# Shaping a minibinder for a DUF1579 protein

An arginine on a loop marks the binding site of the target, a DUF1579 domain-containing protein from Xanthomonadales. Nearby strands carry both hydrophobic and charged side chains, and a 72-residue minibinder meets them mainly through helices 1 and 4. All structures and binding effects here are computed estimates, untested by experiment.

Target sequence: MHRSVIYPSSILLAACLLGSLPMSAHAEQPSNPAAPAQPDCSSAKHQRLRMLLGQWTVSEDAKVVGHNTLTPVFGDCAVREEWKSASGNDGTSLTFYDSQLDIYRQTWIDNHGIVLELSGGFEGDSLVLEGERPSGRDPKTTVHHRIRWTPNDGGGFQQVWTVSTDGDKTWKTIFDGRYAK

Starting binder: MAELSDAGRRYLDSLLDEIAAKAGISREELERDPEVAEIVAFIESGPDPSDEDNFIENRQAYRRLRQILARA

Co-folded model of the target and the binder:
Amino acid sequence: MHRSVIYPSSILLAACLLGSLPMSAHAEQPSNPAAPAQPDCSSAKHQRLRMLLGQWTVSEDAKVVGHNTLTPVFGDCAVREEWKSASGNDGTSLTFYDSQLDIYRQTWIDNHGIVLELSGGFEGDSLVLEGERPSGRDPKTTVHHRIRWTPNDGGGFQQVWTVSTDGDKTWKTIFDGRYAK
Amino acid sequence: MAELSDAGRRYLDSLLDEIAAKAGISREELERDPEVAEIVAFIESGPDPSDEDNFIENRQAYRRLRQILARA
């Protein structure tokens, strides 16, 4: 039998890398993470949100109700909304695809302190996002919000916002806006 | 209870002026119509819009006025 067993003693090999300086040789992990790169949100599901992008004049029943500016932020990773209503109700949101959960999400806040946290996905060509919040008047009542964005042939879209307060048995439309450039 | 903002007052007045003009009546006569009077009373004395239920009802009230305008 050779002494090679003893040789590997070393086990040798185990010996930490004679070439060792192992830690400095491997220090690159902590010392230089790759330079910050722009987020890569080029997947088809990220790109589907591009239907929202633009500076829009928004109308309900042929009457202008506001203007909405929807811009890409962090590359194509999210869409930022800046809503300015004719009546002075202004708000903002971020809409994005959460690829780890395979779900679309939006967080909205406005100048009245209304908050929405919505999630969902596409039904055909329409983005459909939903969320539930307790009623302000009766916290035992749940308000179920549903918002649908449907592209139209003119390059714009329709946004329909409905709510249910009776466990989805009936729905009321609270916004039905046509987006046009 | 919150008062209408300046922008909210201007928008409401604009809707009522347009409805009255299309209907061929004065604003005063329009605001005596029971349906219009009910909607305007809610909007003008409506509770704080930071309450989600009031926010929803306020949007419905304005939608009713716009639908009246569309039919005028």

Each variant mutates the binder and is compared with the baseline, the best design so far.

## 1. P49->H, Q67->I

Q: Loop residue P49 rests on target H112, and Q67 in helix 4 grazes target D61. What do P49->H and Q67->I do to binding?

A: They impair predicted binding. Both new residues keep the old contacts, leaving the decline unexplained.

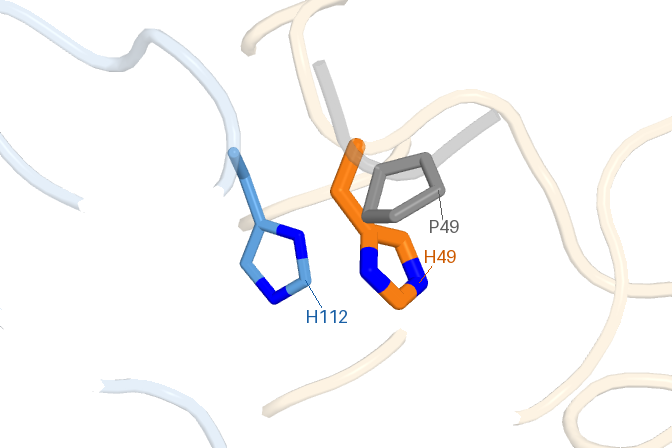
P49->H beside target H112, with the old side chain gray, the new one orange and the target's residues blue. Here and below, any dashes link polar atoms that lie close in one sampled model; the text follows the consensus of the predictions, so the two can differ.

## 2. I56->F

Q: I56 in helix 4 sits against target V163 and I174. Would I56->F help or hurt?

A: Hurt, the model suggests. The ring reaches target H145 and W161 but leaves V163, and binder R59 trades its packing for polar contacts. Isoleucine probably fits this hydrophobic patch with less disturbance to its neighbors.

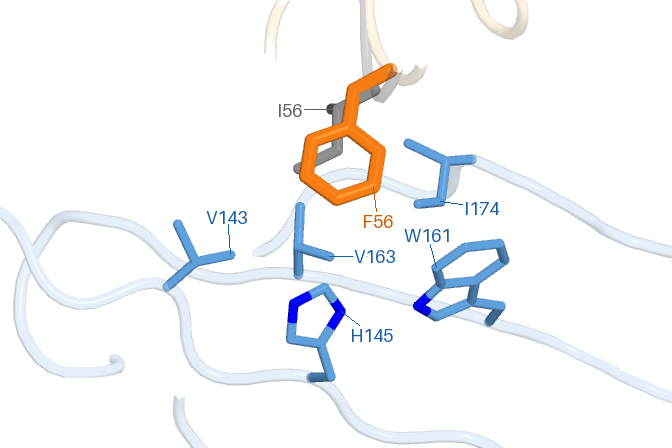
I56->F among target H145, W161, V163 and I174.

## 3. D53->N, R59->E

Q: In helix 4, D53 hydrogen-bonds to target S135, G136 and R137, while R59 lies on target W161 and I174. Is D53->N with R59->E worth synthesizing?

A: No, it is predicted to bind worse. N53 keeps only the S135 bond, and E59 turns toward target S87 and N89. Aspartate may suit the loop's backbone NH groups better, though either mutation could be responsible.

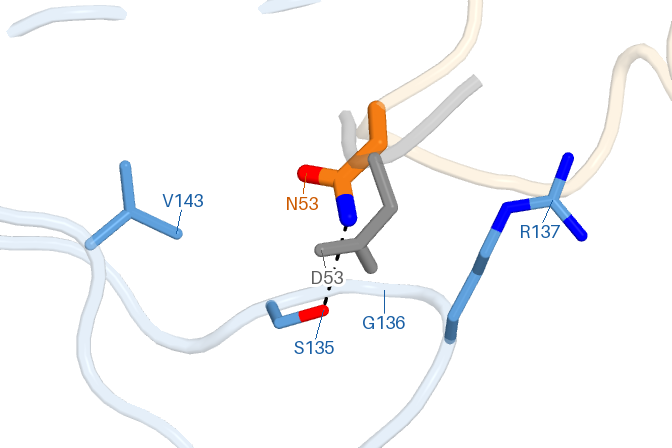
D53->N beside target S135, G136 and R137.

## 4. E3->R, Y11->E, F55->R, Q60->E

Q: E3 has no lasting contact, and Y11 in helix 1 covers target A86 and S87. In helix 4, F55 meets target I114 and W161, and Q60 meets target I174. How do E3->R, Y11->E, F55->R and Q60->E look?

A: Very poor; predicted binding deteriorates sharply. The binder shifts, E11 loses contact and R55 only brushes target H112, although binder E60 touches target K172 through I174. Replacing two aromatic rings with charges plausibly removes important packing.

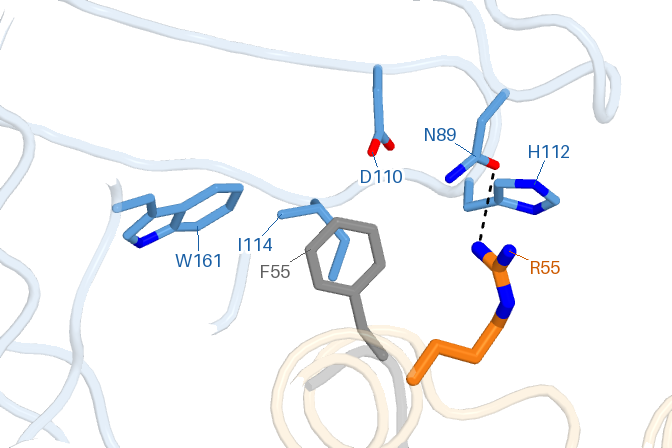
F55->R near target H112, I114 and W161.

## 5. S50->K, D53->Q, E57->R, R63->L

Q: Loop residue S50 skims target H112 and I114, and D53 holds the target's R137 loop. In helix 4, E57 and R63 form salt bridges with target R137 and E60, respectively. What do S50->K, D53->Q, E57->R and R63->L do to binding?

A: They greatly impair it in the model, which cannot place the binder reliably. Removing both charge pairs and putting arginine near target R137 are plausible causes.

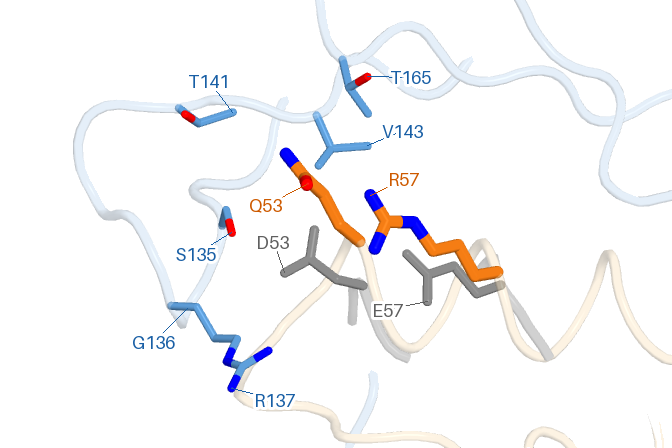
D53->Q and E57->R near target S135, G136 and R137.

## 6. F55->Y, I56->V, R63->M, Q67->N

Q: F55 and I56 cover the target's hydrophobic patch, R63 engages target E60, T173 and I174, and Q67 grazes target D61. Would F55->Y, I56->V, R63->M and Q67->N help or hurt?

A: They are predicted to hurt badly, and no dependable arrangement emerges. Methionine cannot replace arginine's salt bridge, but the milder mutations may also contribute.

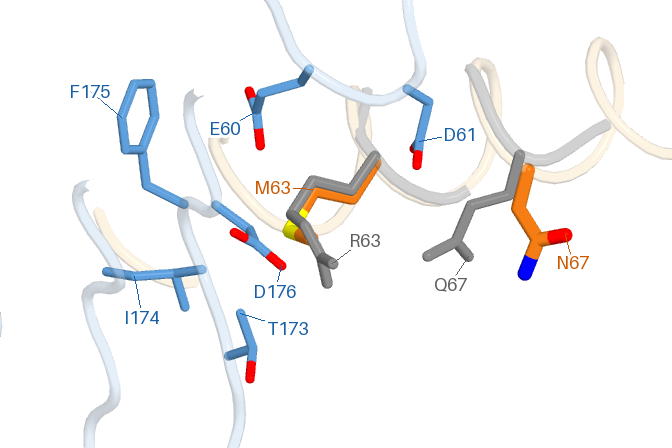
R63->M and Q67->N near target E60, D61, T173 and I174.

## 7. D51->N, R59->Q

Q: Loop residue D51 lightly touches target I114, G136 and R137, while R59 lies on target W161 and I174. Is D51->N with R59->Q worth synthesizing?

A: Likely yes. Predicted binding improves, and this becomes the baseline. N51 settles against target G136, Q59 just reaches target I174 and F175, and binder R63 adds packing against target E60. Neutral amides may let the interface seat more closely, though neither is tested alone.

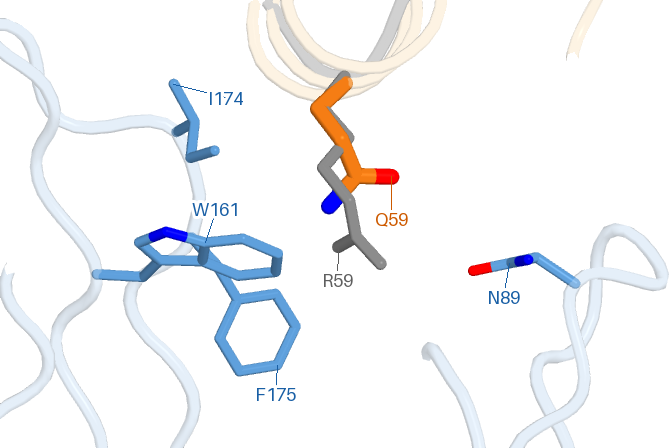
R59->Q near target W161, I174 and F175.

## 8. A7->L, E18->L, I56->L, Q67->F

Q: In helix 1, A7 skims target A86 through G88, and E18 pairs with target K63. I56 meets target V163 and I174, and Q67 grazes target D61. How do A7->L, E18->L, I56->L and Q67->F look?

A: Very poor; computed binding falls steeply, and the binder's placement becomes uncertain. Removing E18's salt bridge and reshaping position 56 could both matter.

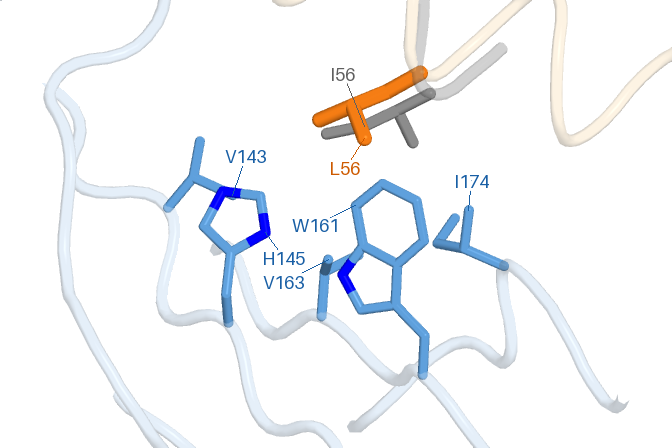
I56->L among target W161, V163 and I174.

## 9. A7->V, S50->V

Q: A7 only brushes target A86 through G88, as S50 does target H112 and I114. What do A7->V and S50->V do to binding?

A: They impair it, by prediction. Yet V7 presses against target S87 and G88, and V50 against target H112 and I114. These added contacts do not explain the loss.

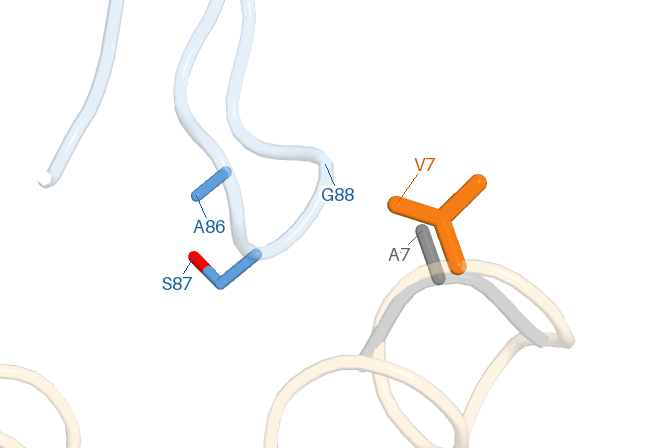
A7->V beside target A86, S87 and G88.

## 10. Q60->V

Q: In the baseline, Q60 in helix 4 leans on target K172 and I174. Would Q60->V help or hurt?

A: Help, according to the model, so it joins the baseline. V60 rests on target K172 without gaining a partner. Perhaps a compact nonpolar group suits lysine's hydrocarbon stem better than a flexible amide does.

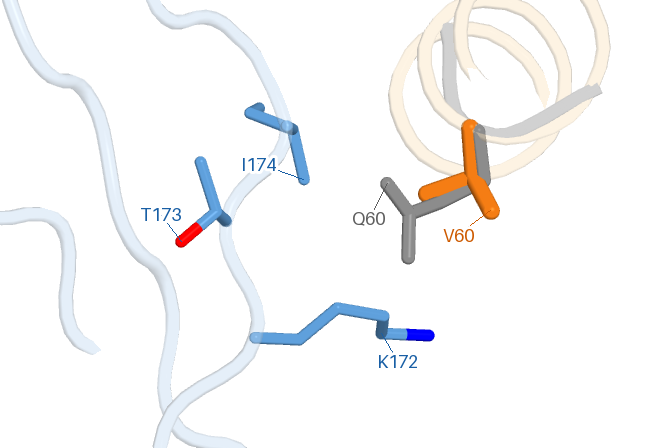
Q60->V beside target K172, T173 and I174.

## 11. N51->Y, E52->N, I56->W, Y62->L

Q: N51 touches target G136. In helix 4, E52 hydrogen-bonds to target H145, I56 meets target V163 and I174, and Y62 has no regular partner. Is a variant with N51->Y, E52->N, I56->W and Y62->L worth synthesizing?

A: No, it is expected to bind far worse. W56 spreads onto target V143, H145 and T165, but the binder shifts. Positions 51 and 52 lose their old partners, and D53 releases target S135 and R137. Tryptophan's bulk may contribute to the displacement.

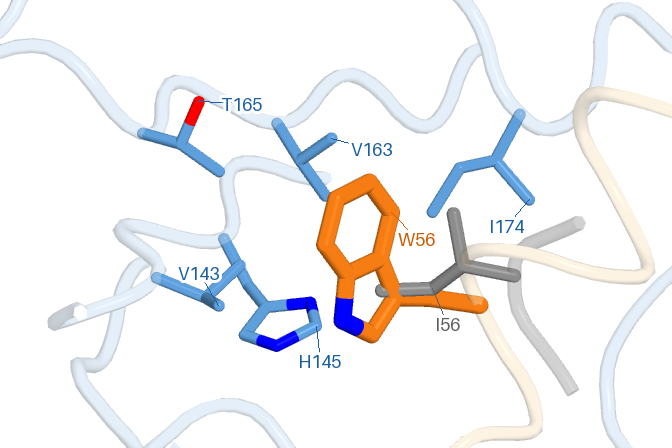
I56->W among target V143, H145, V163, T165 and I174.

## 12. Y62->R

Q: Y62 in helix 4 makes no consistent target contact. How does Y62->R look?

A: Very poor; modeled binding deteriorates greatly. R62 grazes target S87 and binder E52 pairs with target R133, while L15 loses target K63 and N54 loses target R137. The harm may be indirect, as the contacts hardly explain its size.

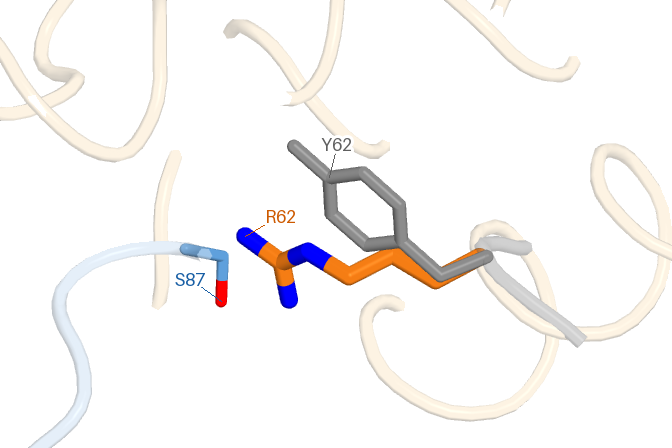
Y62->R near target S87.

## 13. S5->N

Q: Loop residue S5 just reaches target S87. What does S5->N do to binding?

A: Essentially nothing, by prediction, so the baseline stays. N5 skims target S87 and G88, apparently exchanging one marginal polar contact for another.

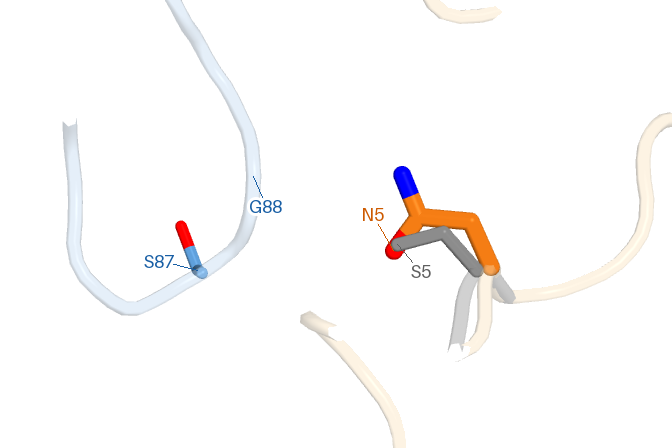
S5->N near target S87 and G88.

## 14. A2->G, G8->A, P49->L, Y62->F

Q: A2 and Y62 lack stable contacts, G8 in helix 1 shares a backbone hydrogen bond with target S87, and P49 rests on target H112. Would A2->G, G8->A, P49->L and Y62->F help or hurt?

A: They help predicted binding, and all four enter the baseline. A8 and L49 preserve the old contacts, and F62 settles on target S87. Binder S50 now leans on target H112, and N51 bonds to the backbone of target G136. Alanine may steady the helix and phenylalanine may pack better without a hydroxyl, but no single mutation can be credited.

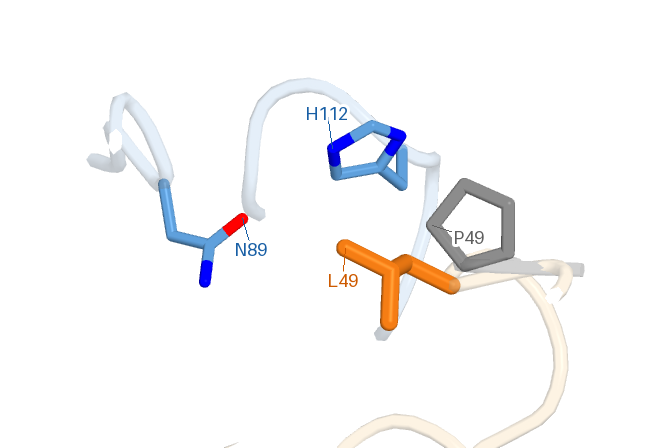
P49->L near target N89 and H112.

## 15. L15->Y, E52->Q

Q: L15 in helix 1 lies against target K63, and E52 hydrogen-bonds to target H145. Is L15->Y with E52->Q worth synthesizing?

A: No, predicted binding is far worse. The binder shifts, Y15 loses contact, Q52 moves to target G113 and I114, and A8 releases target S87. Disturbing two separate anchors may be what unseats it.

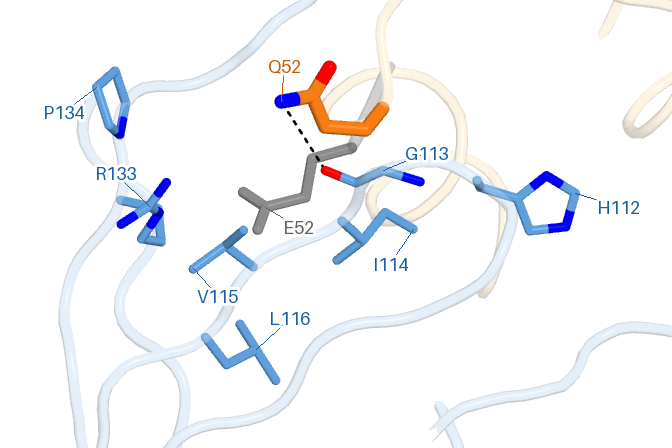
E52->Q near target G113, I114 and R133.

## What does this target want from a binder?

The best design is variant 14, predicted to bind far better than the start. It carries A2->G, G8->A, P49->L, D51->N, R59->Q, Q60->V and Y62->F.

Final binder: MGELSDAARRYLDSLLDEIAAKAGISREELERDPEVAEIVAFIESGPDLSNEDNFIENQVAFRRLRQILARA

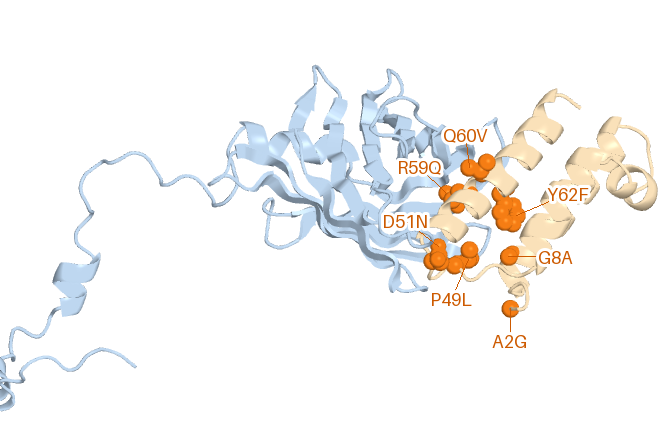
The final complex, with the target pale blue, the binder pale orange and side chains that differ from the start as orange spheres.

The predictions favor a hydrophobic center, with aromatic F55 on target I114 and W161, branched I56 on target V163 and I174, and compact V60 by target K172. Around it they favor complementary polar groups: N51, D53, N54 and E57 at the target's R137 loop, acidic E52 at target H145, and basic R63 and R66 at target E60. Helix 1 adds small A8 and aromatic Y11 at target S87, with nonpolar L15 and acidic E18 at target K63.

They disfavor an aromatic ring at binder position 56, arginine at 62, and combinations that strip salt bridges or replace packed rings with charges. Most of these preferences are inferred from grouped mutations or retained contacts, and extra contact alone does not ensure better predicted binding.